Side-chain choices for a minibinder against shikimate kinase

A methionine in a glycine-rich loop is the landmark of this site on shikimate kinase from Eubacteriales, with hydrophobic patches and several arginines around it. The binder is a helical miniprotein of 76 residues. Every structure and outcome here is a computed view of the interface, and none was measured.

Target sequence: MKNIVLIGFMGSGKSTVGCRLAHRLGYKFVDTDYEIEQVTGLTVAQIFAKHGVKRFRGEEALLVSKLMHQQDLVIATGGGLVLRPENVAMLQQNGVLIGLKASAQTICSRVRNKRTRPLLARGNLRENVERLLRERQAAYDVAEFSVDVDQLTPEEIVDIIYHYLKEKGYVR

Starting binder: SEEELDIRLEDFITFIKIVMQSNYGVSEKRAEKYAKMLDKMPKKELKKLREYIEANEEQRLELTLKLLIFLVKASE

This is the structural model for those sequences.
Amino acid sequence: MKNIVLIGFMGSGKSTVGCRLAHRLGYKFVDTDYEIEQVTGLTVAQIFAKHGVKRFRGEEALLVSKLMHQQDLVIATGGGLVLRPENVAMLQQNGVLIGLKASAQTICSRVRNKRTRPLLARGNLRENVERLLRERQAAYDVAEFSVDVDQLTPEEIVDIIYHYLKEKGYVR
Amino acid sequence: SEEELDIRLEDFITFIKIVMQSNYGVSEKRAEKYAKMLDKMPKKELKKLREYIEANEEQRLELTLKLLIFLVKASE
């Protein structure tokens, strides 16, 4: 059956939701950033530092070309992977792209240290994250179906995605 | 004020953590390590770094990558 490709910004839950969805479907779970690290023996940060952005983008494209020939995968993509239209086109040949959308507020609350000093009423961080999300919106709009993940548990998100996939006949 | 500077520096470090993870695939654990390295910088130098990146908004992702490369090398 088709691969299920999760796209979205960091903090949207791609790995957690993807792992659970794969378990429910009996599919294999793949995290693209992790897979590149296993193949190269370097962390993503080390690839950037030692070999540059082009090498990392090349590793992404190579991995996508391999994954598009497989089936019954749930794929959690690195946040920048879908910025290349070629990657999107390859994944769409045998897969359905599902978006996980998180608000700037959700992303900020996940990343901020919960035990830091008292919060002062300053919106600079939230505004910066909102701007970053707006810059990414067009890239994530390639998703066939998207779930707003704010206020939802991973189980609820998985249920919504599973129902959609069944209604479309993408899974048994 | 000094409190306002502290808040802005903390928000800057958090934003850098977000970009490292969102754009450059850095794990949460490693992003936290690099954030702690930034937090240990003299505040005067960290303020200059923040002001430089914010003044160059169109290049802030590229500048964050250069910062990440520096932090990776400094941590080795």

Each mutant is built on the current lead, initially this starting binder, and compared with it. Edits are always to the binder.

Where Ile69 is changed to Phe, predicted affinity drops sharply. Ile69, in helix 4, rests against the target's Ala49, and the mutant has no reliable bound model. An aromatic ring may be too bulky for such a close fit.

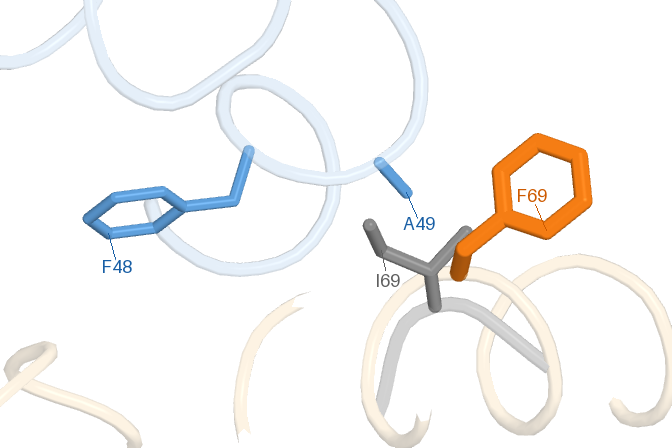
Ile69 to Phe near target Phe48 and Ala49, with the old side chain gray, the new one orange and target residues blue. The close-ups each come from a single predicted structure, whose polar contacts are dashed; the text counts only contacts that most of the models share.

Changing Leu68 to Arg strongly destabilizes the modelled complex. Leu68, also in helix 4, only grazes the target's Ala45, so that contact hardly explains why the binder can no longer be placed with confidence. Arginine might disturb the binder's own packing.

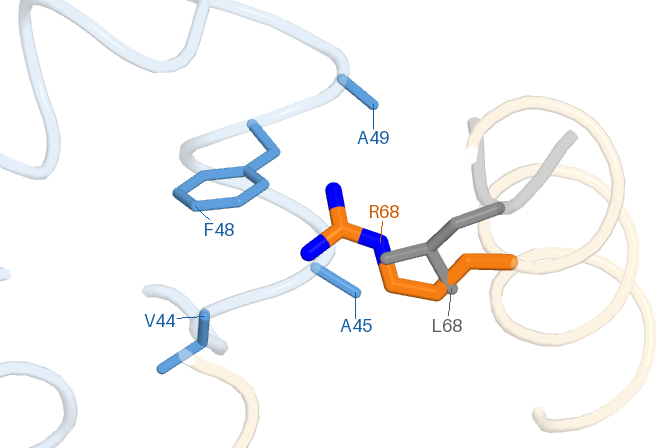
Leu68 to Arg near target Val44, Ala45, Phe48 and Ala49.

The Ser22 to Glu mutant's predicted affinity rises above the current lead's. Ser22, in helix 1, lies against the target's Phe9 and Met10. Glutamate keeps those contacts and adds a salt bridge to target Arg136, plus hydrogen bonds to Tyr140 and the Met10 backbone. The longer, acidic side chain seems to reach partners that serine cannot. Glu22 is carried forward.

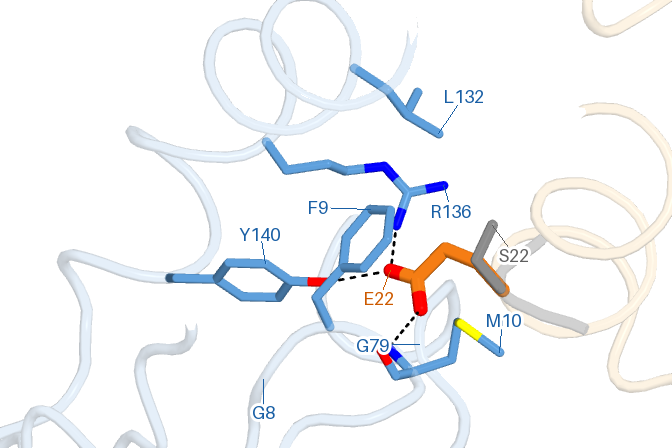
Ser22 to Glu among target Phe9, Met10, Gly79, Arg136 and Tyr140.

Where Tyr24 becomes Glu, computed affinity falls steeply. This helix 1 tyrosine leans on the target's Phe48, and no dependable binding mode emerges with glutamate. A carboxylate is presumably a poor partner for that nonpolar ring.

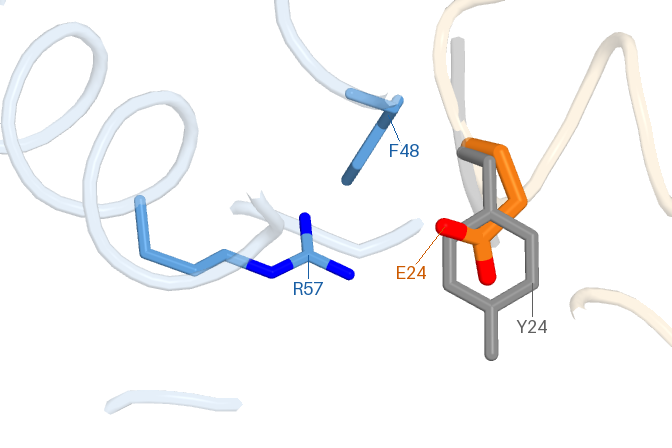
Tyr24 to Glu, laid onto the earlier design's pose, with target Phe48 and Arg57.

The predicted outcome of Tyr34 to His, Leu61 to Gln and Leu65 to Val is a much less stable complex. In the current lead, Tyr34 in helix 2 brushes target Ala45, while Leu61 and Leu65 in helix 4 cover target Leu132 and Phe48, respectively. The mutant's placement is uncertain. Reduced hydrophobic packing is a plausible cause, but no single edit can be blamed.

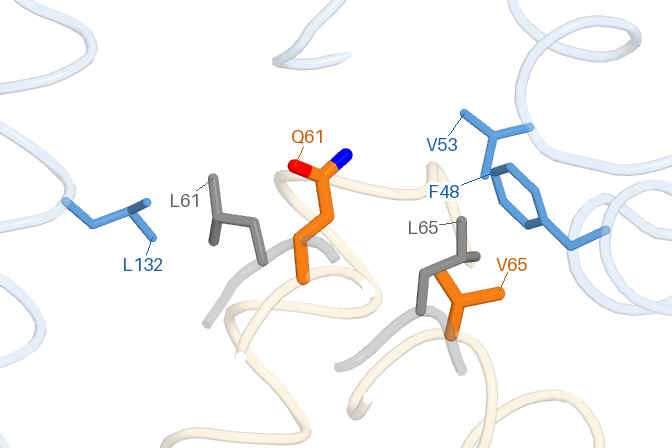
Leu65 to Val and Leu61 to Gln, with target Phe48, Val53 and Leu132.

The Gly25 to Asn mutant is expected to bind more tightly than the current lead. Gly25, in the loop after helix 1, scarcely reaches the target's Asp33 and Val44. Asparagine settles against target Phe56 and hydrogen bonds to Asp33, Arg57 and the Gly79 backbone. An amide can both donate and accept hydrogen bonds, which seems to help in this background. Asn25 joins the lead.

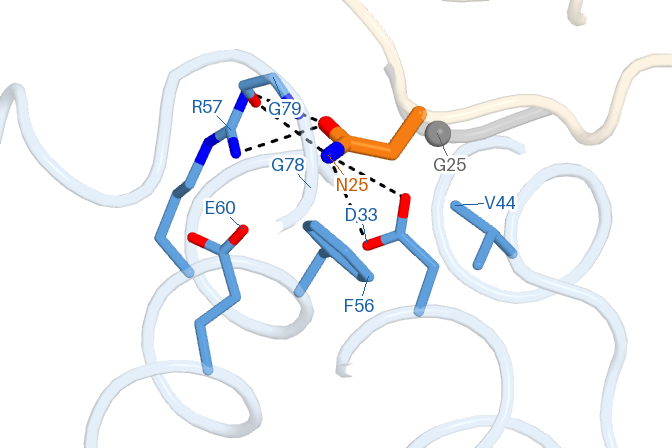
Gly25 to Asn among target Asp33, Phe56, Arg57 and Gly79.

Where Tyr24 to Phe, Asn25 to Gly and Arg30 to Gln are combined, predicted affinity plunges. Phe24 still meets the target's Phe48, but Gly25 gives up the asparagine's hydrogen bonds, and Gln30 in helix 2 loses a glancing contact with target Thr43. The lost bonds may matter here, though their effect cannot be separated from that of the other edits.

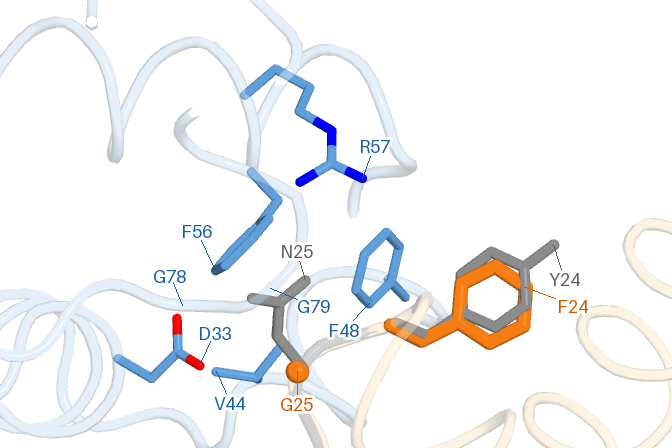
Asn25 to Gly and Tyr24 to Phe, with target Asp33, Phe48, Arg57 and Gly79.

Together, Phe15 to Leu, Tyr24 to Leu and Arg60 to Ser greatly destabilize the computed complex. Phe15 in helix 1 spans the target's Leu125, Asn128 and Leu132, whereas leucine misses Leu132. Leu24 still touches target Phe48. Ser60, in helix 4, removes a positive charge near target Arg131, but any relief is evidently outweighed, perhaps because the leucines cover less surface than the rings did.

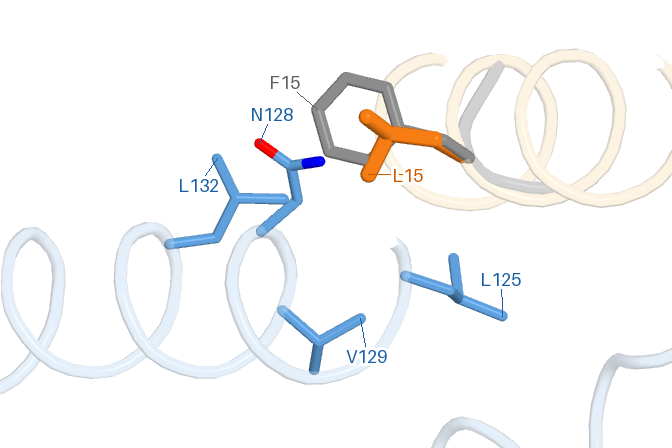
Phe15 to Leu against target Leu125, Asn128, Val129 and Leu132.

The mutant with Glu4 to Asp, Ile18 to Trp and Glu57 to Trp sinks far below the current lead in predicted affinity. In the lead, Glu4 in helix 1 and Glu57 in a loop form salt bridges with target Arg122 and Arg131, respectively. Ile18, in helix 1, nestles among target Phe9, Met10, Ile107 and Val111. Tryptophan could overfill that pocket, although there is no trustworthy bound structure to check.

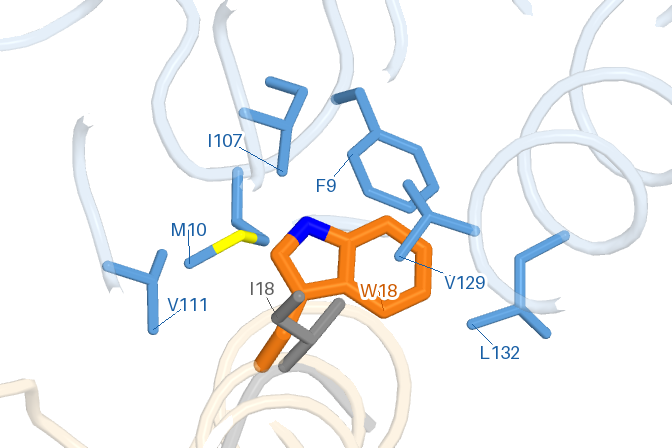
Ile18 to Trp, laid onto the earlier design's pose, with target Phe9, Met10, Ile107 and Val111.

Where Lys17 to Met, Asn23 to Thr and Leu61 to Asp are made together, predicted affinity climbs. In helix 1, Met17 gives up the lysine's contacts with target Val111, while Thr23 keeps a backbone hydrogen bond to target Arg57 and adds a hydrogen bond to Arg136. Leu61 by now only skims target Leu132, and Asp61 forms a salt bridge with that same Arg136. Better pairing of this arginine is a likely explanation, and all three edits are carried forward as a set.

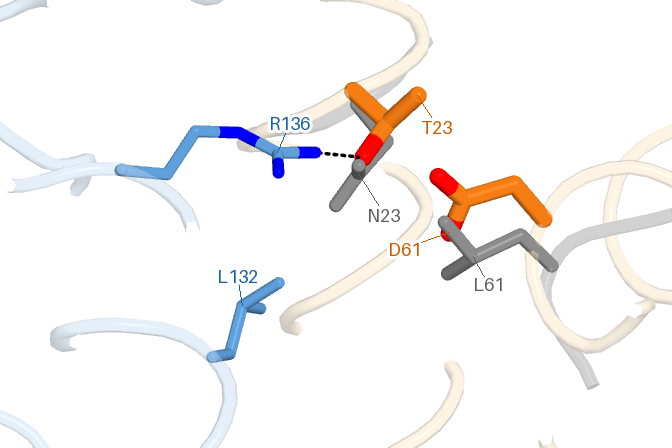
Asn23 to Thr and Leu61 to Asp, with target Leu132 and Arg136.

The modelled outcome of Asp11 to Trp, Tyr24 to Asn and Val72 to Met is severe destabilization. In helix 1, Asp11 touches target Leu125, and tryptophan extends that contact over the adjoining loop. Asn24, however, makes only faint contact with target Phe48, and Met72 in helix 4 loses target Gln46. The binder's Glu22 also stops packing against target Met10. The tryptophan's wider footprint apparently does not offset these losses.

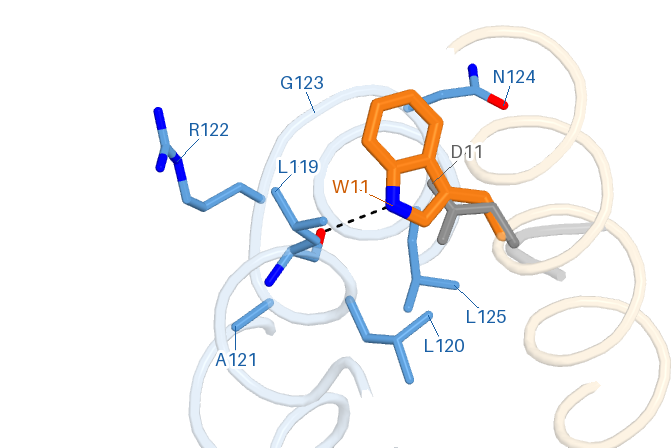
Asp11 to Trp beside target Leu119, Arg122, Gly123, Asn124 and Leu125.

The mutant with Glu22 to Lys, Asp39 to His and Ile69 to Val is predicted to bind far more weakly than the current lead. Lys22 touches target Met10 but loses the glutamate's salt bridge and hydrogen bonds. His39, in helix 2, loses a salt bridge to target Arg115, while Val69 still reaches target Ala49. Removing acids from an arginine-rich site probably accounts for much of the drop.

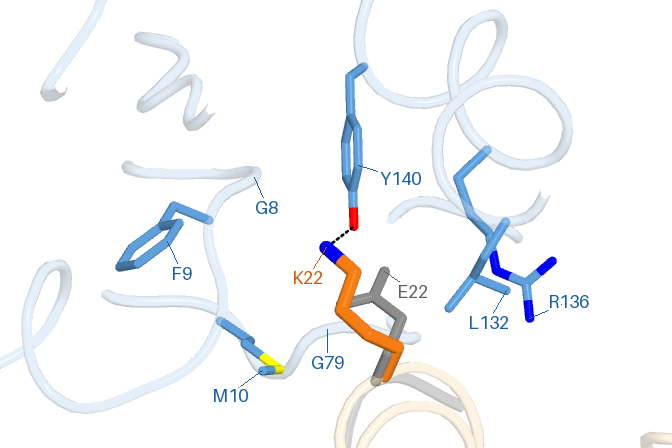
Glu22 to Lys among target Phe9, Met10, Arg136 and Tyr140.

Where Arg30 becomes Asp, predicted affinity is roughly preserved. Arginine only brushes the target's Thr43, and aspartate sits just as lightly on Thr43 and Ala45. The position seems too peripheral for charge reversal to matter much, and the lead keeps Arg30.

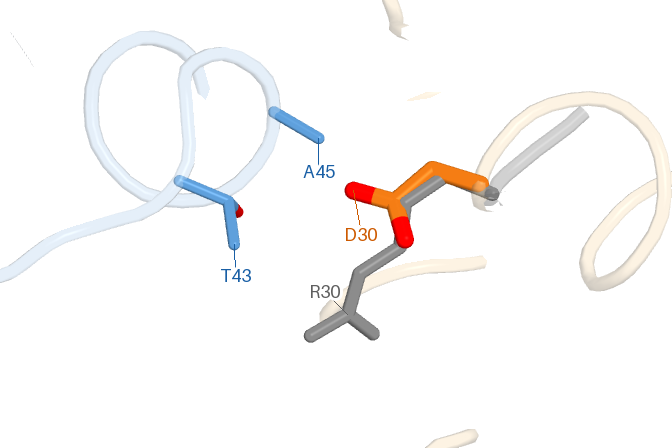
Arg30 to Asp near target Thr43 and Ala45.

The computed outcome of Ile13 to Asn, Phe15 to Val and Glu28 to Trp is a far less stable complex. In the current lead, Ile13 in helix 1 lies along target Arg115, Phe15 covers target Leu125, Asn128, Val129 and Leu132, and Glu28 in helix 2 forms a salt bridge with target Lys114. The mutant finds no convincing position on the target. Valine may be too short for the phenylalanine's patch, and tryptophan cannot supply the salt bridge, but any of the edits could contribute.

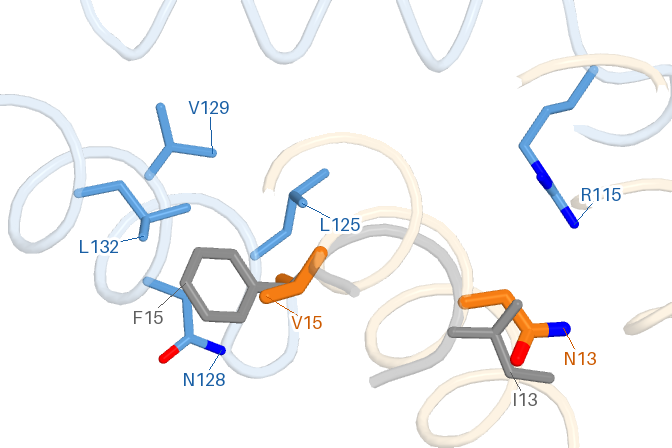
Phe15 to Val and Ile13 to Asn, with target Arg115, Leu125, Asn128, Val129 and Leu132.

The mutant with Asn25 to Gly and Arg30 to Asp rises above the current lead in predicted affinity, and both edits are kept. The local contacts do not explain this: Gly25 loses hydrogen bonds to target Asp33, Arg57, Glu60 and Gly79, and Asp30 sits near the like-charged target Glu37. Elsewhere, the binder's Asp11 and Glu22 gain hydrogen bonds to the target backbone at Leu125 and Gly80, respectively. Since Asp30 alone makes little difference, glycine appears helpful in this background, although asparagine was preferred earlier. A flexible loop might let the binder seat better once Thr23 and Asp61 are present.

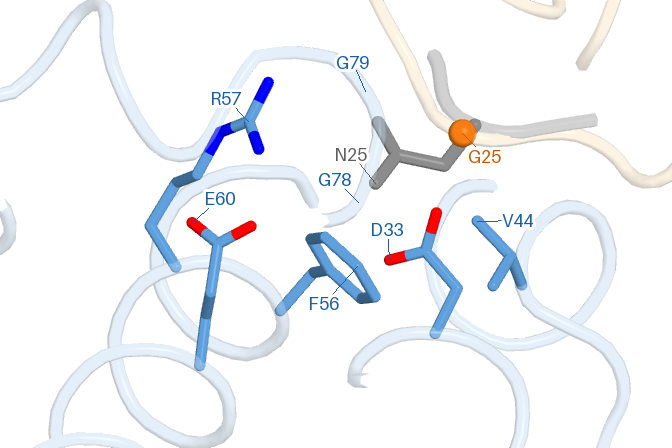
Asn25 to Gly among target Asp33, Phe56, Arg57, Glu60 and Gly79.

This last mutant is the best of the series, with a confidently modelled interface and predicted affinity far above the starting binder's. It differs from the start by Lys17 to Met, Ser22 to Glu, Asn23 to Thr, Arg30 to Asp and Leu61 to Asp.

Final binder: SEEELDIRLEDFITFIMIVMQETYGVSEKDAEKYAKMLDKMPKKELKKLREYIEANEEQRDELTLKLLIFLVKASE

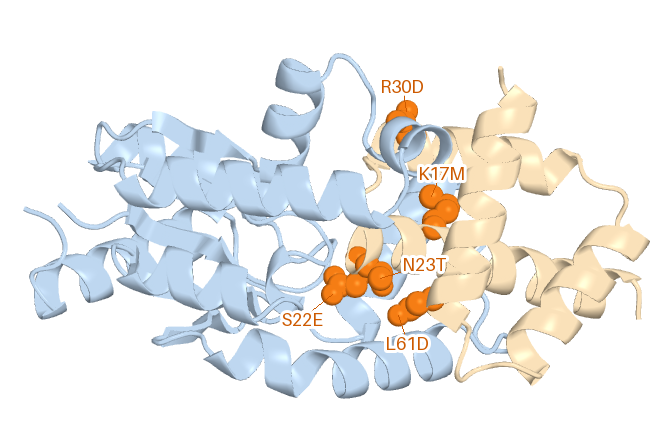
The whole final complex, with the target pale blue, the binder pale orange and the side chains that differ from the start as orange spheres.

The predictions favor a binder that pairs with the target's Arg136, most clearly through glutamate at position 22, with Thr23 and Asp61 as likely helpers. They also favor keeping the binder's hydrophobic contacts: aromatic Phe15 on target Leu125 and Leu132, Ile18 beside target Met10, Tyr24 and Leu65 on target Phe48, and moderately sized aliphatic residues at 68 and 69. The evidence for positions 15, 18 and 65 comes only from combined edits. The choice at 25 seems to depend on the background, and position 30 tolerates either charge. The models argue against glutamate at 24, arginine at 68 and an aromatic ring at 69, and, less directly, against lysine at 22, extra bulk at 18 or a smaller side chain at 15.